Edits to a minibinder against nitrogen regulatory protein P-II

Our target was nitrogen regulatory protein P-II from Vallitalea: MLNCKYILFIVINDVKKSKSVKKKLADLGISRYTVIDTFGLSAIEGCNAKISSKMFNYMNNPDNKKYNKTIFVALPTEEAAISVMDEIEIILDLNSDKTGKGIMFTVPIYKSHGIRI

Our starting design was this 63-residue minibinder: EPEYEVEAKPIVSAGGLSRIESLAAAHNIVYSLSQSGELDEDLRALLRRIAEKLAERIEEELN

In silico complex, binder last:
């Protein structure tokens, strides 16, 4: 049974910054997370999702297909997740208007079984 | 077996992306993760559920 309530996803498009992100996570006392190599997607077609033609064109733009590292970590509260996000935003320069740096998002979870992160 | 419930939360801006663009990018990444052979099946199942919820949220934003 999982005690955490939030999964934070950190998508790092500038893969050389992944080491700095991992160091920040360690400094924040976070040692349990998963790192997966991912490739930015034209995956709208593969998801079977009902998405408008505007979103289809965005997702099939070659400039949106990037090699990246994705880190995800389970955190116990929204406050913890926001605190981590605030620290990582600085490292990834996500507060600028420029695109292509990466994204972060949280997903709340409740009542789960057998999930290990 | 009990199913977990997942909600999509607002996404922190990804360097100038709109909300709908951010949701689409998040959906694509989670979907990619759900297909990873590096992850066990329980985690892949959770990721598929998250991807489904993101797709539902995208549909809501488009309507």
């Amino acid at each position: 049974m999982l005690n955490c309530k939030y999964i934070l996803f950190i998508v790092i498009n500038d893969v050389k910054k992944s080491k700095s992100v991992k160091k920040k996570l360690a400094d924040l006392g976070i040692s349990r997370y998963t790192v997966i190599d991912t490739f930015g997607l034209s995956a709208i077609e593969g998801c079977n999702a009902k998405i408008s033609s505007k979103m289809f064109n965005y997702m099939n733009n070659p400039d949106n297909k990037k090699y990246n590292k994705t880190i995800f970590v389970a955190l116990p509260t929204e406050e913890a997740a926001i605190s981590v996000m605030d620290e990582i935003e600085i490292i990834l320069d996500l507060n600028s208007d420029k695109t292509g740096k990466g994204i972060m998002f949280t997903v709340p979870i409740y009542k789960s079984h057998g999930i290990r992160i | 077996e009990p199913e977990y419930e997942v909600e999509a939360k607002p996404i922190v801006s990804a360097g100038g992306l709109s909300r709908i663009e951010s949701l689409a990018a998040a959906h694509n990444i989670v979907y990619s993760l759900s297909q990873s052979g590096e992850l066990d099946e329980d985690l892949r199942a959770l990721l598929r559920r998250i991807a489904e919820k993101l797709a539902e949220r995208i549909e809501e934003e488009l309507n």

Every structure and binding effect here was computed, and none was measured.

We begin with variant P2R+Y4I+I11L, whose predicted affinity fell far below that of the start, which remained the running best. Binder Y4 had rested against target I115, while P2 had grazed target H113, and I11 target M104 and F105. The variant could not be placed reliably, and we cannot tell which edit was responsible.

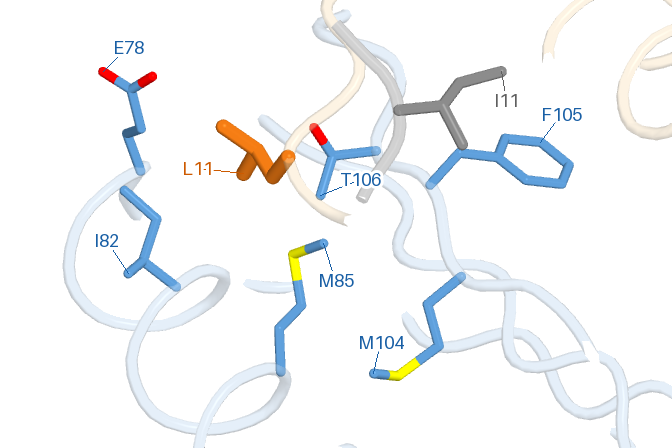
I11L is overlaid on the earlier pose, old side chain gray and new orange, with target residues including M85, M104 and F105 in blue. Each close-up shows one of several predicted models, with close polar atoms joined by dashes; the discussion ignores those that don't recur across predictions.

For Y4T, the computed verdict was a greatly impaired binder. Threonine replaced the ring that had met target I115, and no dependable pose emerged. Perhaps a short, branched side chain lacked the reach, which would also fit the earlier isoleucine.

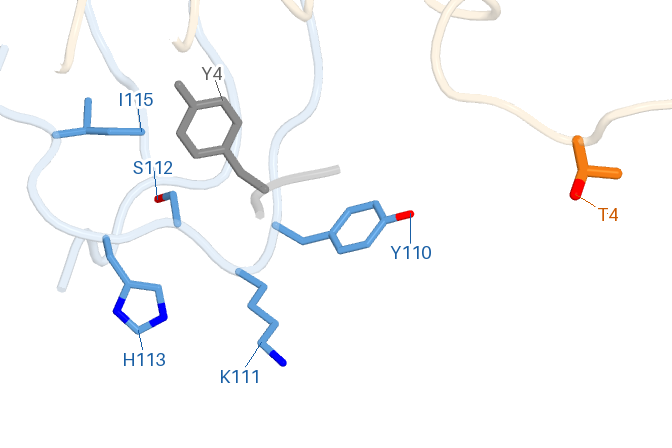
Y4T is overlaid on the earlier pose near target Y110, H113 and I115.

After G15S, predicted binding was far worse than that of the running best. The binder's loop glycine had skimmed target L94 and S96 through T99. With no trustworthy pose for the variant, we can only infer that the loop needed glycine's small size or backbone freedom.

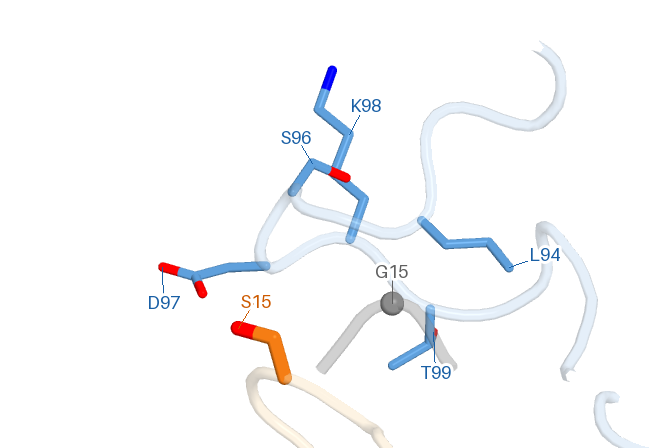
G15S is overlaid on the earlier pose beside target L94 and S96 through T99.

What I20L produced was weaker predicted binding. The isoleucine, in the binder's first helix, had leaned on target M55, while the leucine variant's placement was uncertain. Both side chains are hydrophobic and the same size, so shape may have mattered.

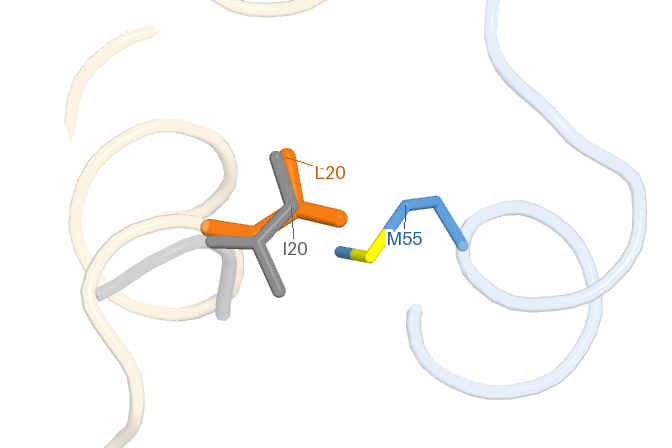
I20L is overlaid on the earlier pose next to target M55.

With L47F, modelled affinity rose greatly, and this variant became the running best. From the binder's second helix, leucine had touched target F9, whereas phenylalanine reached both F9 and F72. The larger ring probably filled this aromatic patch on the target's strands more completely, although contacts shifted elsewhere too.

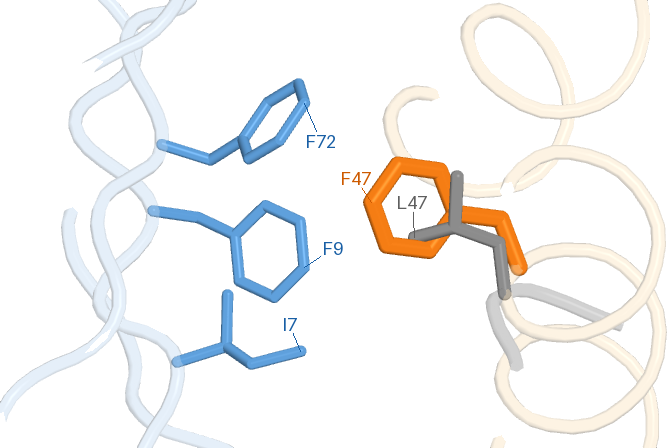
L47F is shown with target I7, F9 and F72.

The predicted verdict on E59H was a roughly equivalent binder, and the edit was not kept. The glutamate, late in the binder's second helix, had lain against target M55, while histidine found no steady partner. That contact apparently contributed little, or shifts elsewhere made up for it.

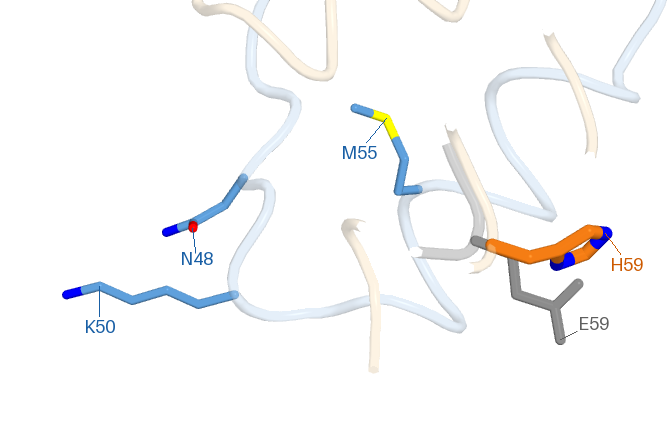
E59H is shown with target N48, K50 and M55.

Binding after S13R was predicted to be better, so it joined L47F in the running best. Serine, on the binder's second strand, had only brushed target L94 and I103. Arginine formed salt bridges with target D86 and E89, lay against M85 and M104, and made a backbone hydrogen bond with M104. Its long stem and positive tip seemed well suited to methionines bordered by acids.

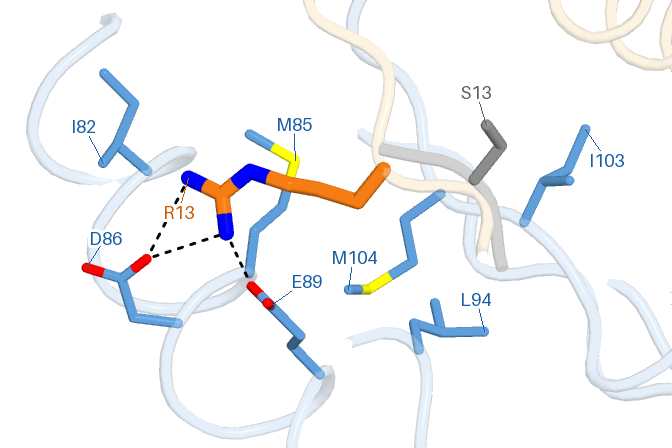
S13R appears among target M85, D86, E89 and M104.

What the reversal F47L produced was weaker modelled binding. Leucine kept target F9 but lost F72, supporting the idea that spanning both rings mattered. Phenylalanine stayed in the binder.

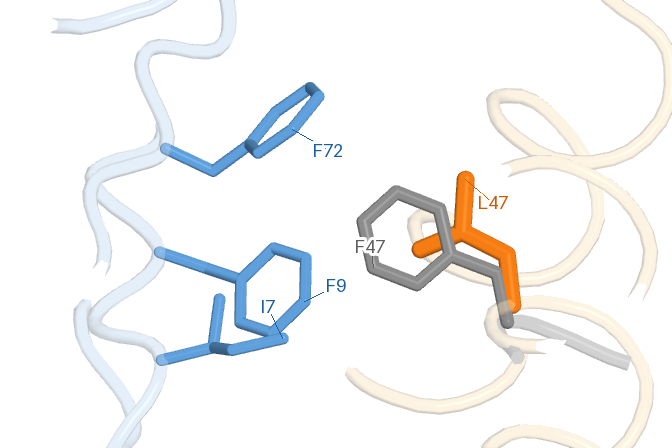
F47L appears beside target I7, F9 and F72.

With S32T, predicted affinity decreased relative to the running best. Serine, in the binder's first helix, had sat against target T38 and hydrogen-bonded to the backbone of F39. Threonine lost that bond and scarcely reached T38, perhaps because a branch so near the helix backbone misdirected its hydroxyl.

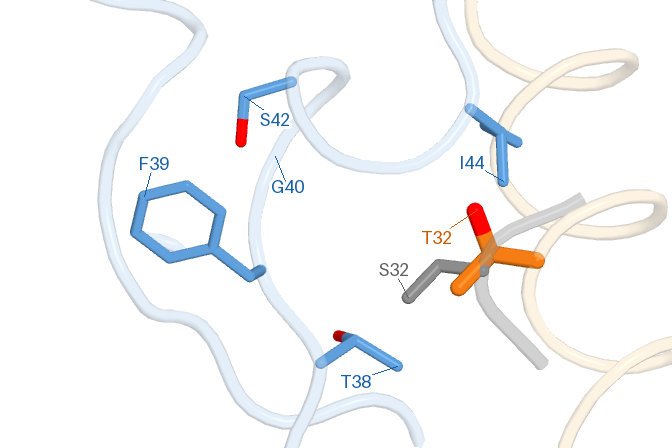
S32T is drawn with target T38, F39 and G40.

For I50W, the computed verdict was an impaired binder. Isoleucine, in the binder's second helix, had nestled against target V107 and I109, while tryptophan met V107 and P108. Binder E5 also lost its backbone hydrogen bond with target Y110, and binder V6 lost target I109, suggesting that the bulky ring disturbed the neighboring strand pairing.

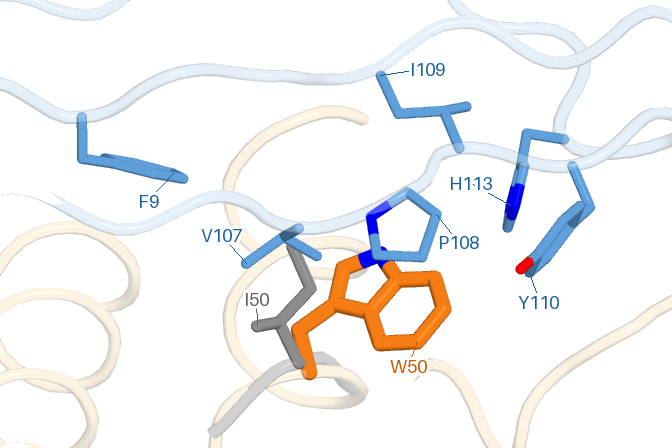
I50W is drawn with target V107, P108, I109 and Y110.

After E59Y, expected binding was worse than that of the running best. In this background, the binder's glutamate had touched target M55 and hydrogen-bonded to the side chain and backbone of S52. Tyrosine merely grazed target A49 and K50. Losing those bonds may have hurt, a cost the tolerated histidine had not faced in the earlier background.

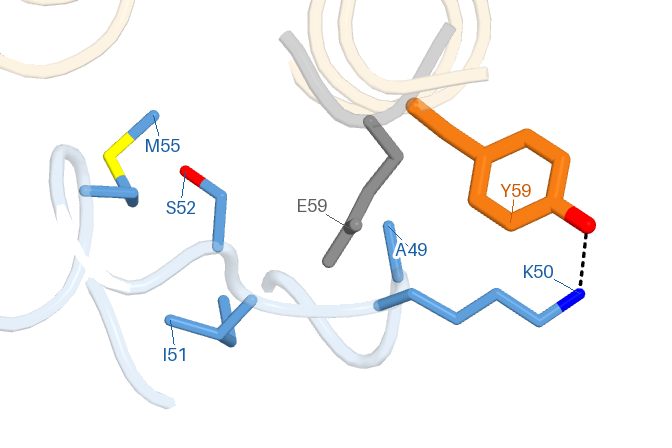
E59Y appears near target A49, K50, S52 and M55.

G16W produced weaker predicted binding. The binder's loop glycine had lightly touched target S96 through T99, and tryptophan, for all its size, only skimmed D97 and K98. Binder L17 also lost target T99, so the ring may have displaced the loop without finding a pocket.

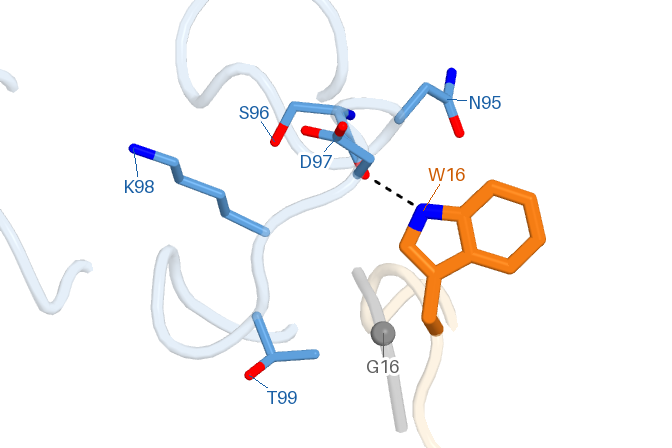
G16W is shown alongside target N95 through T99.

With L39G, computed affinity dropped far below that of the running best. This leucine, in the loop between the binder's helices, had fitted against target I36 and F72, whereas glycine made no lasting contact. The edit probably uncovered part of the hydrophobic patch and may also have loosened the loop.

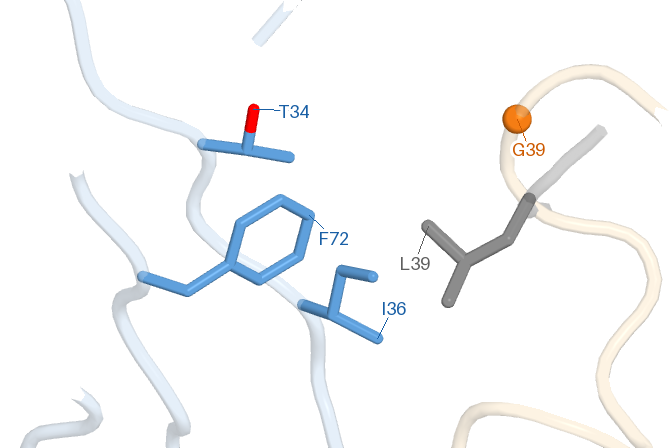
L39G is shown with target T34, I36 and F72.

The predicted verdict on E3S+G16N+I50Y was a greatly impaired binder. Binder position 3 lost its backbone hydrogen bonds to target S112, while asparagine at 16 gained bonds to the backbone of target S96 and D97. Tyrosine at 50 kept target V107 but lost I109, and binder E7 lost its backbone bond with target P108. This resembled the disturbance with I50W, though no single edit could be blamed.

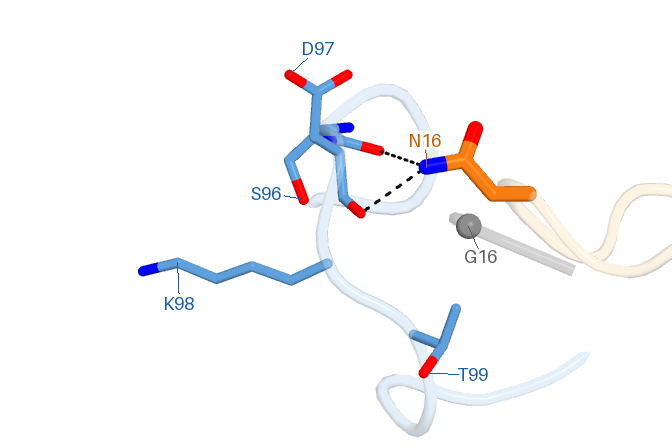
G16N is drawn beside target S96, D97, K98 and T99.

After N28K, modelled binding was worse than that of the running best. Asparagine, in the binder's first helix, had touched target G40, A43 and M59. Lysine exchanged the first two for L41 and S42, keeping M59 and the hydrogen bond to its backbone. Contacts were gained and lost elsewhere too, and they did not clearly explain the result.

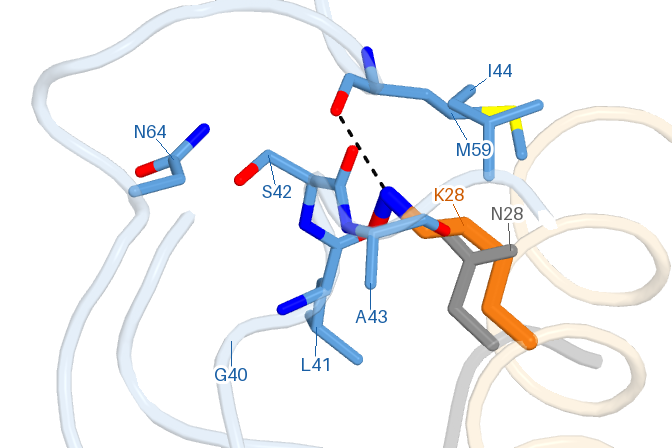
N28K appears with target G40 through A43 and M59.

What E1S+A26M+S32Q produced was tighter predicted binding, and all three edits entered the running best. Binder position 1 had no stable contact before or after, and methionine at 26 met target F105, as alanine had. Glutamine at 32 preserved serine's contact with target T38 and bond to the F39 backbone, and also rested against F39. Binder G15 and N28 gained hydrogen bonds to the target's backbone, at L94 and F39 respectively. The credit belonged to the edits as a group.

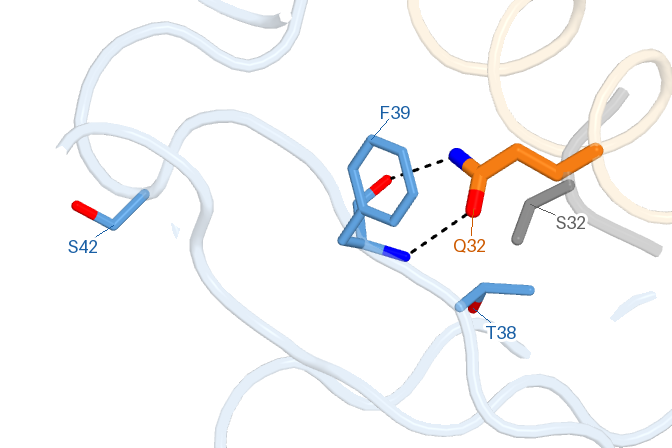
S32Q appears with target T38, F39 and S42.

The best design overall thus carried E1S+S13R+A26M+S32Q+L47F. It had a confidently modelled interface and was predicted to bind far better than the start.

Its sequence was: SPEYEVEAKPIVRAGGLSRIESLAAMHNIVYQLSQSGELDEDLRALFRRIAEKLAERIEEELN

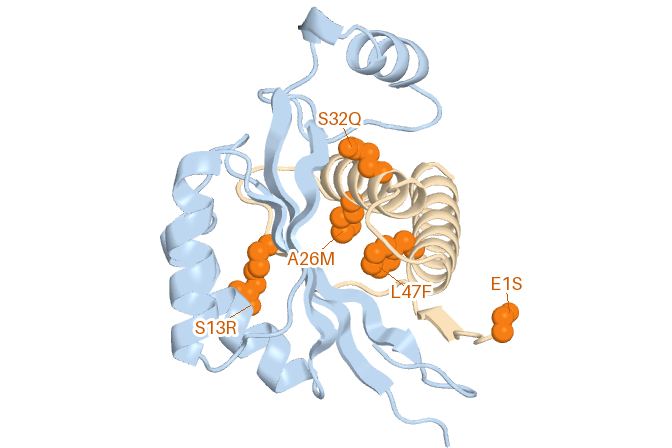
The whole final complex shows the target in pale blue and the binder in pale orange, with side chains that differ from the start as orange spheres.

So what did this target want from a binder? The predictions favored close hydrophobic cover of its strands. Binder F47 spanned target F9 and F72, binder L39 covered target I36 and F72, and binder I50 fitted target V107 and I109, with binder I29, V30, L33 and L43 extending that surface. That meant an aromatic ring at 47, but aliphatic side chains at 39 and 50.

Around this core, the predictions favored arginine at binder position 13, facing target D86 and E89, and intact backbone pairing from binder E5 and E7 to target Y110 and P108. Binder M26 and Q32 were favored only as part of a combination.

They also favored keeping the binder's Y4, I20, N28 and loop glycines at 15 and 16. The changes to avoid, by these predictions, were large rings at binder positions 16 and 50, tyrosine at 59, threonine at 32, and trimming the hydrophobic side chains at 39 and 47.